Interviewer: A phenylalanine sits on a helix of our target, a PIN domain-containing protein from Thermococcus, facing a 65-residue minibinder.

The target reads: MRENTLLVVNTNVLFSFFGKSTTTRELIFLLSGRLISPKFAIEELYEHKNVIMKKARITPEDFESLISTLREHVMFVEEEFYAEFIPLALEITPDKDDVDFVALSLKINAPLWSNDKRLKEVDEIQVLTTKELLKILGIG

The starting binder reads: MKTEKEILEEDLDIVQKQYQESSKAKAEVEKGKKISKKEKSLILTKEEKFAAIERIQYLYDKLNQ

In silico complex, binder last:
């Protein structure tokens, strides 16, 4: 990853933000201003709100507070921004649930931060795991 | 006297903060909180958000040269 780049964040990484004192949470704060994700990812977080609250052992008020914090550090963008790349993303992405993230990565020519090993098979984009990101930043 | 790199970094900080302030204000409105007219003016339109992202991308590309 180039020092000066945006970084696309997928939903599984965003789920980790809700865990207490996670490496993901610390990285999101460190990389504030560089992080971007489809607005649809916020909708996915809400769709799984009850599961997230149960796993993280947080209240609904805590969930809303963490969502607000996440919006301060990650740029969430409407589909229209990357829509022209959706047809290509549909052709190359193994899991349809990941298409928006791949399309955004293609649109801005930026790495996708994800721990999903299947996404590493998409040769058209750079996929970085949390471990790879830590190593690049000289933390891990 | 500012270098080209320092000017680019300052421009980047400005646009990143504009996006961040917009997101914060929008999130408060969505929670039902009333915000001032000044705070409401910080909320970027969809088109302004797209331009901000493209501006950030451009500034990063210049910094990589």
């Amino acid at each position: 990853m180039r020092e000066n780049t945006l970084l696309v964040v997928n939903t599984n990484v965003l789920f980790s933000f809700f865990g207490k004192s996670t490496t993901t949470r610390e990285l999101i704060f460190l990389l504030s201003g560089r992080l971007i994700s489809p607005k649809f990812a916020i909708e996915e977080l809400y769709e799984h709100k009850n599961v997230i609250m149960k796993k993280a052992r947080i209240t609904p008020e805590d969930f809303e507070s963490l969502i607000s914090t996440l919006r301060e550090h990650v740029m969430f963008v409407e589909e229209e921004f990357y829509a022209e790349f959706i047809p290509l993303a549909l052709e190359i992405t193994p899991d349809k649930d990941d298409v928006d993230f791949v399309a955004l990565s293609l649109k801005i020519n930026a790495p996708l931060w994800s721990n999903d090993k299947r996404l590493k098979e998409v040769d058209e984009i750079q996929v970085l795991t949390t471990k790879e990101l830590l190593k690049i930043l000289g933390i891990g | 006297m500012k270098t080209e790199k320092e000017i680019l970094e300052e421009d980047l900080d400005i646009v990143q903060k504009q996006y961040q302030e917009s997101s914060k204000a929008k999130a408060e409105v969505e929670k039902g909180k009333k915000i001032s007219k000044k705070e409401k003016s910080l909320i970027l339109t969809k088109e302004e958000k797209f331009a901000a992202i493209e501006r950030i991308q451009y500034l990063y590309d210049k910094l990589n040269q």

Designer: That is the target's F81, met by the binder's third helix. All structures and binding changes here are computed, not measured.

Interviewer: Does the Q20S variant improve binding?

Designer: No, predicted binding is neither better nor worse. On the binder's first helix, serine keeps glutamine's hydrogen bond to the backbone of target E72 but loses the packing, which seems dispensable. The start remains the running best.

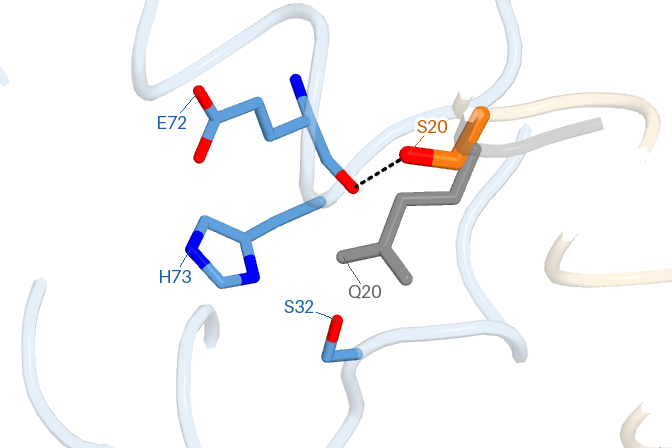
Q20S near target S32, E72 and H73, with the old side chain gray, the new orange and the target's residues blue. In every panel, a dashed line is a polar contact in that particular model; a bond that most other predictions lack is treated as absent in the text.

Interviewer: Does F50I weaken the interaction?

Designer: Yes, sharply, in the model. On the third helix, F50 lies across target V77, E78, E80 and F81. Isoleucine reaches only F81, and the binder's K49 loses its salt bridge to E78. Being hydrophobic is apparently not enough.

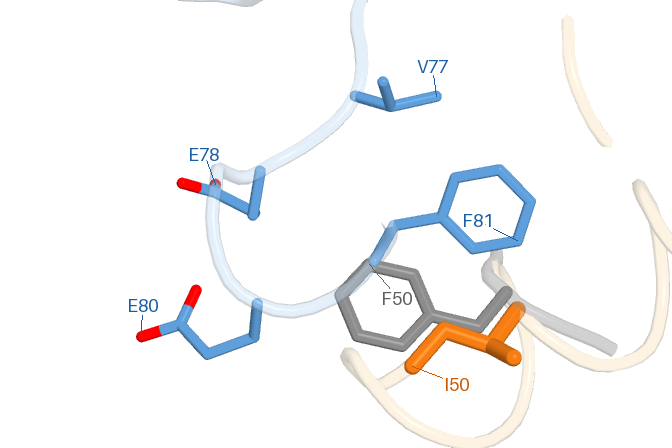
F50I beside target V77, E78, E80 and F81.

Interviewer: Does F50R raise, lower or preserve binding?

Designer: It lowers predicted binding greatly. Arginine might seem suited to the target's nearby glutamates, but it pairs with neither, packing only against F81. The binder's K49 again loses its bridge.

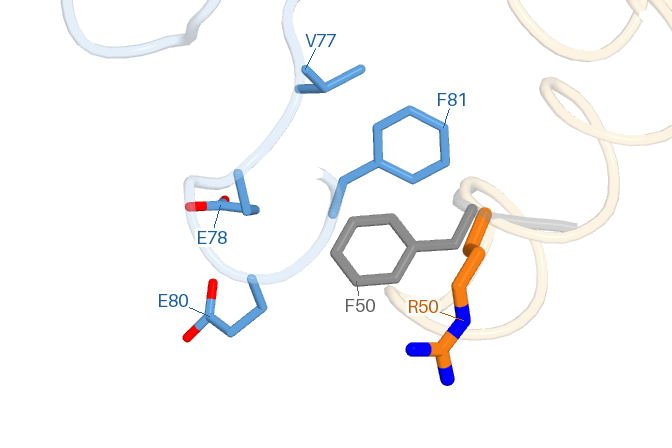
F50R beside target V77, E78, E80 and F81.

Interviewer: Would K24L be worth keeping?

Designer: Yes, predicted binding improves, making this the running best. The first-helix lysine only grazes target E72, whereas leucine rests against S68, R71 and E72, probably covering their nonpolar portions. Binder A27 now meets R71, E30 loses its bridge to R71, and K31 trades a hydrogen bond with S68 for a bridge to E64.

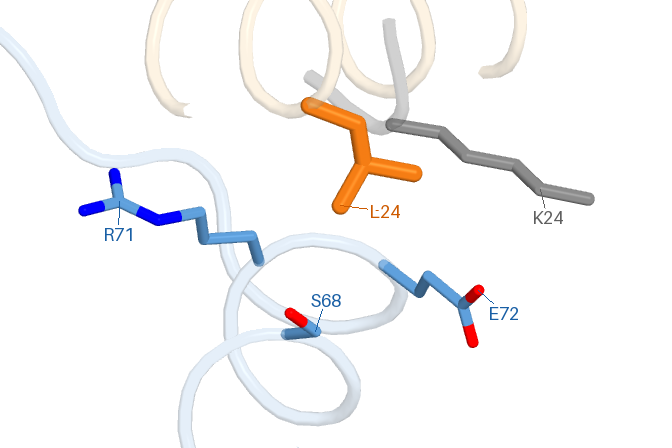
K24L beside target S68, R71 and E72.

Interviewer: Is F50V an improvement?

Designer: No, a predicted regression. Valine keeps only the contact with target F81, presumably being too short for the rest. Gains elsewhere, including a bridge from binder K26 to target E78, don't compensate.

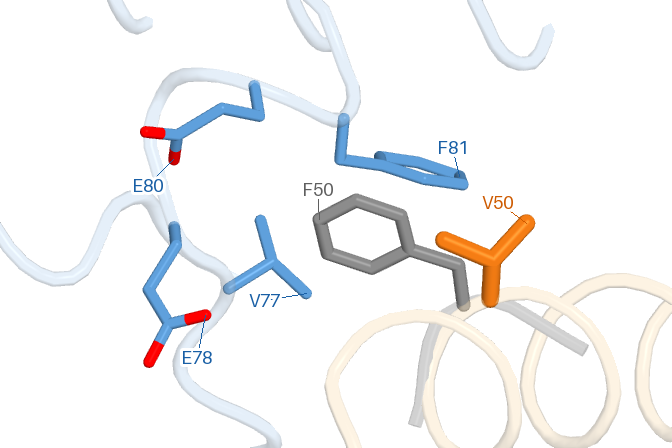
F50V beside target V77, E78, E80 and F81.

Interviewer: Does I56Y weaken the interaction?

Designer: Yes, the predicted loss is large. This third-helix isoleucine nestles against target L6 and M75. Tyrosine may be too bulky, but the variant cannot be placed reliably, so no contacts support that guess.

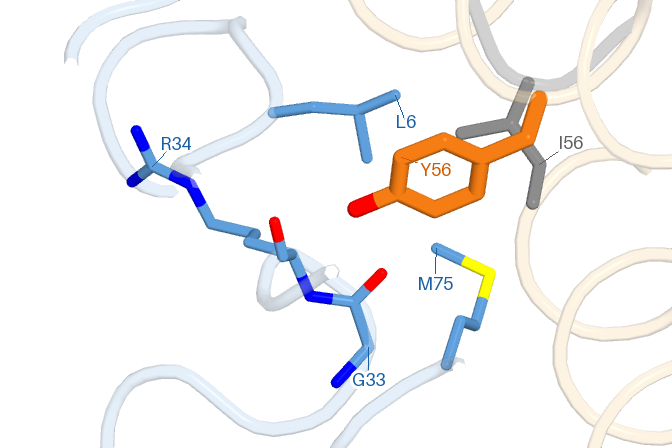
I56Y laid onto the earlier design's pose, near target L6, G33, R34 and M75.

Interviewer: Do Q20K and Y60F together raise, lower or preserve binding?

Designer: They raise it in the prediction, and both join the running best. Lysine lies against target E72 as glutamine does. On the third helix, phenylalanine keeps tyrosine's contacts with target N4, T5 and L6 and adds R34, while binder I56 leaves L6. Shedding the hydroxyl may help the ring settle, but neither substitution can take sole credit.

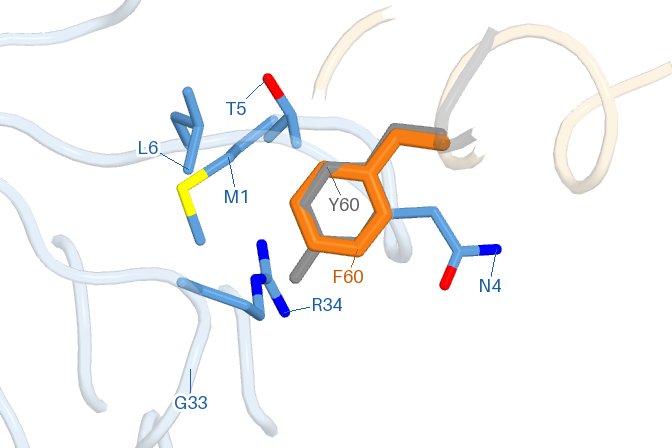
Y60F among target N4, T5, L6, G33 and R34.

Interviewer: Would F60W be worth adopting?

Designer: No, predicted binding declines. Tryptophan holds target T5 and R34 but loses N4 and L6, suggesting the larger ring fits these loops less well.

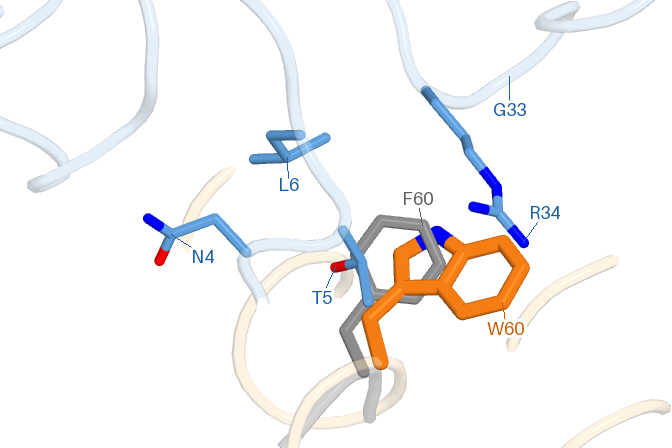
F60W among target N4, T5, L6, G33 and R34.

Interviewer: Does K46N improve binding?

Designer: No, it is predicted to be about level. On the third helix, asparagine still touches target E78 but lacks lysine's bridge to E80. That charge pair seems to add little, so K46 stays.

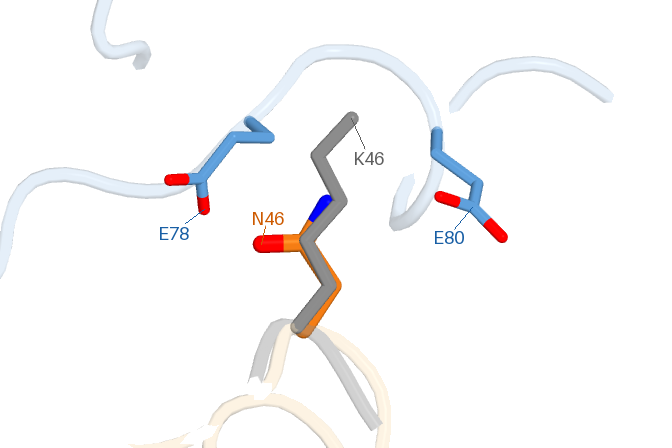
K46N beside target E78 and E80.

Interviewer: Does F60N weaken the interaction?

Designer: Yes, the model has it much weaker. Asparagine touches target N4 and hydrogen-bonds to its backbone, but gives up T5, L6 and R34, while binder N64 loses its own bond to that backbone. A small polar group seems a poor replacement for the ring's surface.

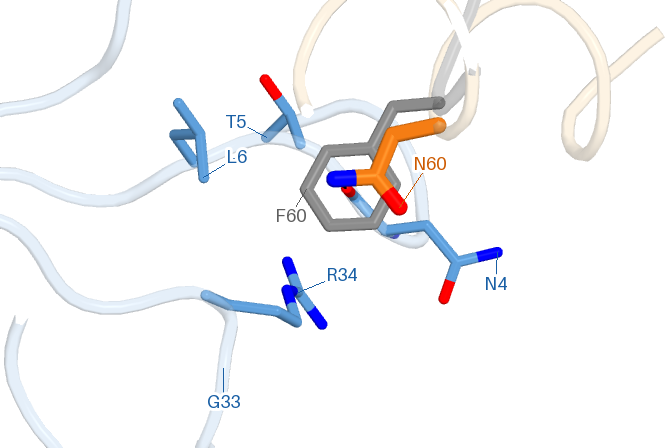
F60N among target N4, T5, L6, G33 and R34.

Interviewer: Does F50M raise, lower or preserve binding?

Designer: It lowers predicted binding. Flexible methionine also retains only target F81, though binder I53 gains M75. Covering the whole patch probably takes a broad, flat side chain.

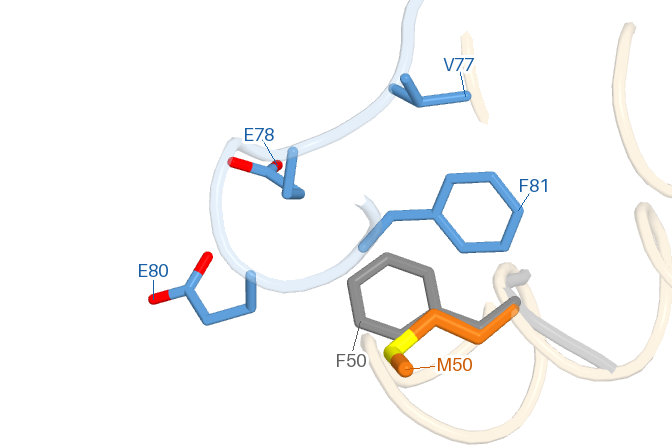
F50M beside target V77, E78, E80 and F81.

Interviewer: Would S41K be worth keeping?

Designer: Not especially; predicted binding barely changes. The position is on the binder's second helix, where neither serine nor lysine makes lasting contact with the target.

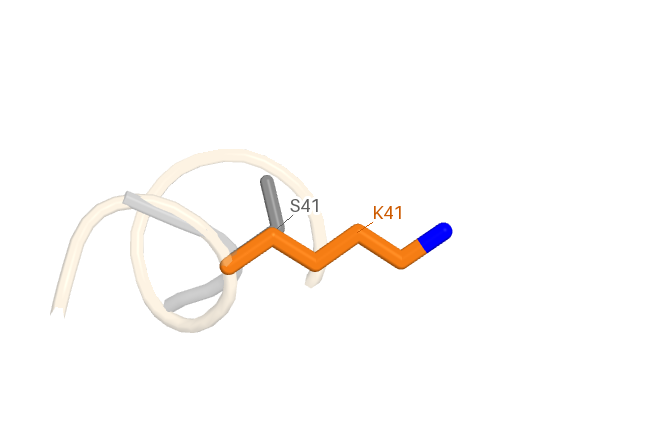
S41K, with no target residue close enough to draw.

Interviewer: Do K20Y and N64Q together improve binding?

Designer: No, the prediction is about even, so neither is kept. Tyrosine extends beyond target E72 to H73, V74 and M75 and hydrogen-bonds to the G33 backbone. Near the third helix's end, glutamine bonds to target R2 but abandons asparagine's hydrogen bonds to N4. Binder L24 gains S68 and F60 loses T5. The gains and losses may cancel.

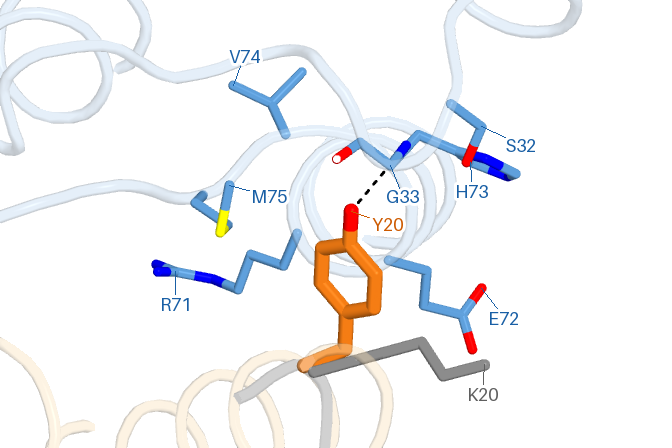
K20Y near target G33, E72, H73, V74 and M75.

Interviewer: Do L24K and F60W together weaken the interaction?

Designer: Yes, severely, in the model. Lysine loses leucine's hold on target E72, tryptophan this time loses T5, and binder K31 swaps its E64 bridge for a bond to S68. F60W alone costs less, which suggests that losing the leucine adds to the damage.

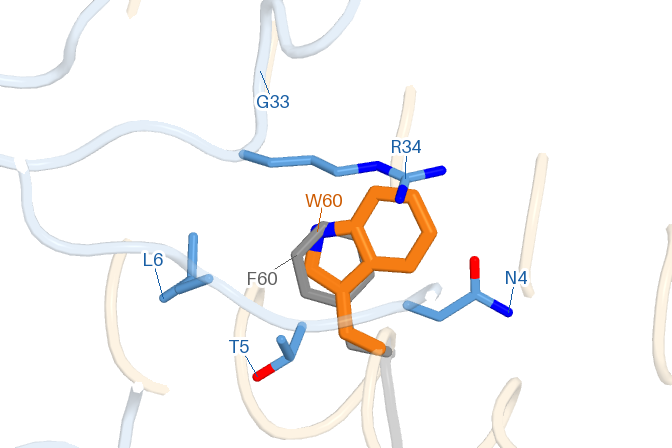
F60W, from the variant with L24K, among target N4, T5, L6, G33 and R34.

Interviewer: Do K49Q and I56V together raise, lower or preserve binding?

Designer: They preserve predicted binding. Both are on the third helix: glutamine forfeits the bridge to target E78, and valine leaves M75 and merely brushes L6. Binder K26 picks up E78, perhaps compensating, though it also nears the target's like-charged K39. Neither substitution carries forward.

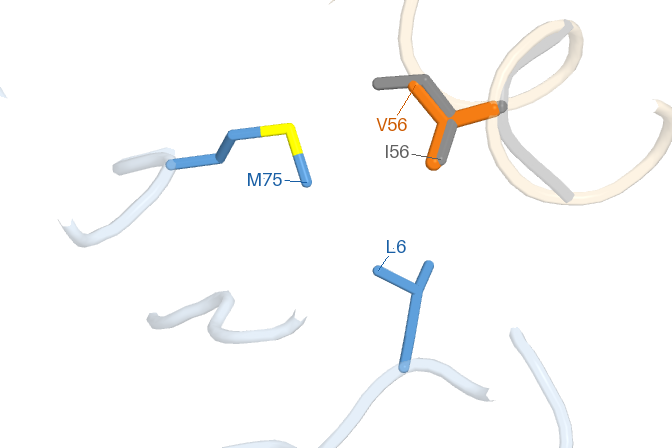
I56V beside target L6 and M75.

Interviewer: Would K49R be worth adopting?

Designer: Not especially; little change is expected. Arginine keeps the positive charge and the bridge to target E78. Binder K26 again pairs with E78 while K46 stops touching it, with no apparent net benefit.

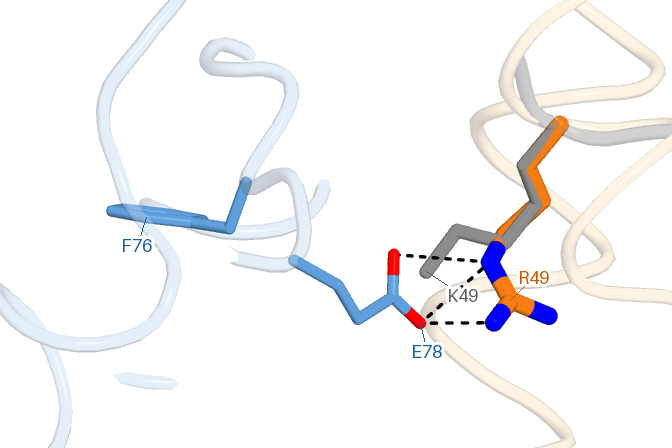
K49R beside target F76 and E78.

Interviewer: Is F50R an improvement on the present running best?

Designer: No, a predicted regression, though milder than on the starting binder. Arginine touches target F81 and hydrogen-bonds to the E80 backbone, but loses the ring's wider packing and approaches target K107, which may repel it.

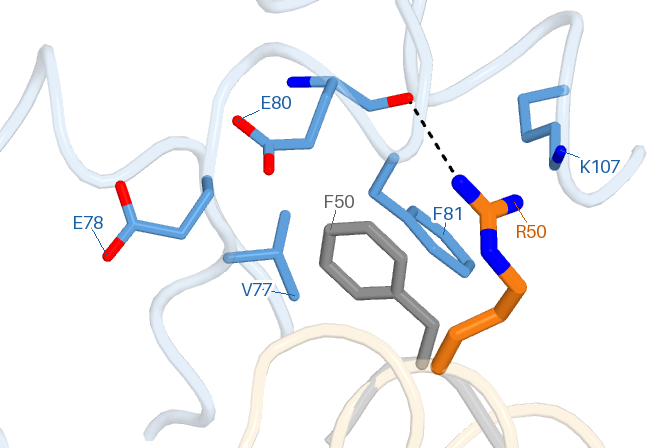
F50R near target V77, E78, E80, F81 and K107.

Interviewer: Which design comes out best overall?

Designer: The one carrying Q20K, K24L and Y60F. It is predicted to bind far better than the start, with a confidently modelled interface.

Its sequence is: MKTEKEILEEDLDIVQKQYKESSLAKAEVEKGKKISKKEKSLILTKEEKFAAIERIQYLFDKLNQ

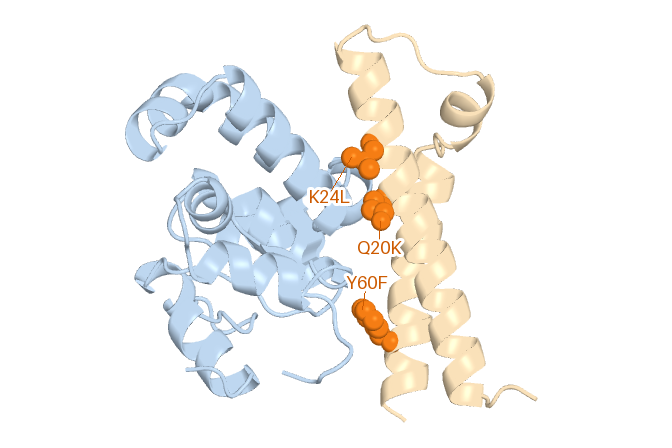
The final complex, with the target pale blue, the binder pale orange and the side chains that differ from the start as orange spheres.

Interviewer: What does this target want from a binder?

Designer: The predictions favor well-fitted nonpolar side chains: phenylalanine at binder position 50, spanning target V77, E78, E80 and F81; phenylalanine at 60, against N4, T5, L6 and R34; and leucine at 24, by E72. Position 56 seems to suit a modest aliphatic residue. Binder Y19, I53 and Q57 also contact the target, through M75, F81 and I108 respectively, but their alternatives are untested. Position 20 appears tolerant, as do the individual salt bridges at 46 and 49. The predictions disfavor aliphatic residues or arginine at 50, tryptophan or asparagine at 60, tyrosine at 56 and a return to lysine at 24.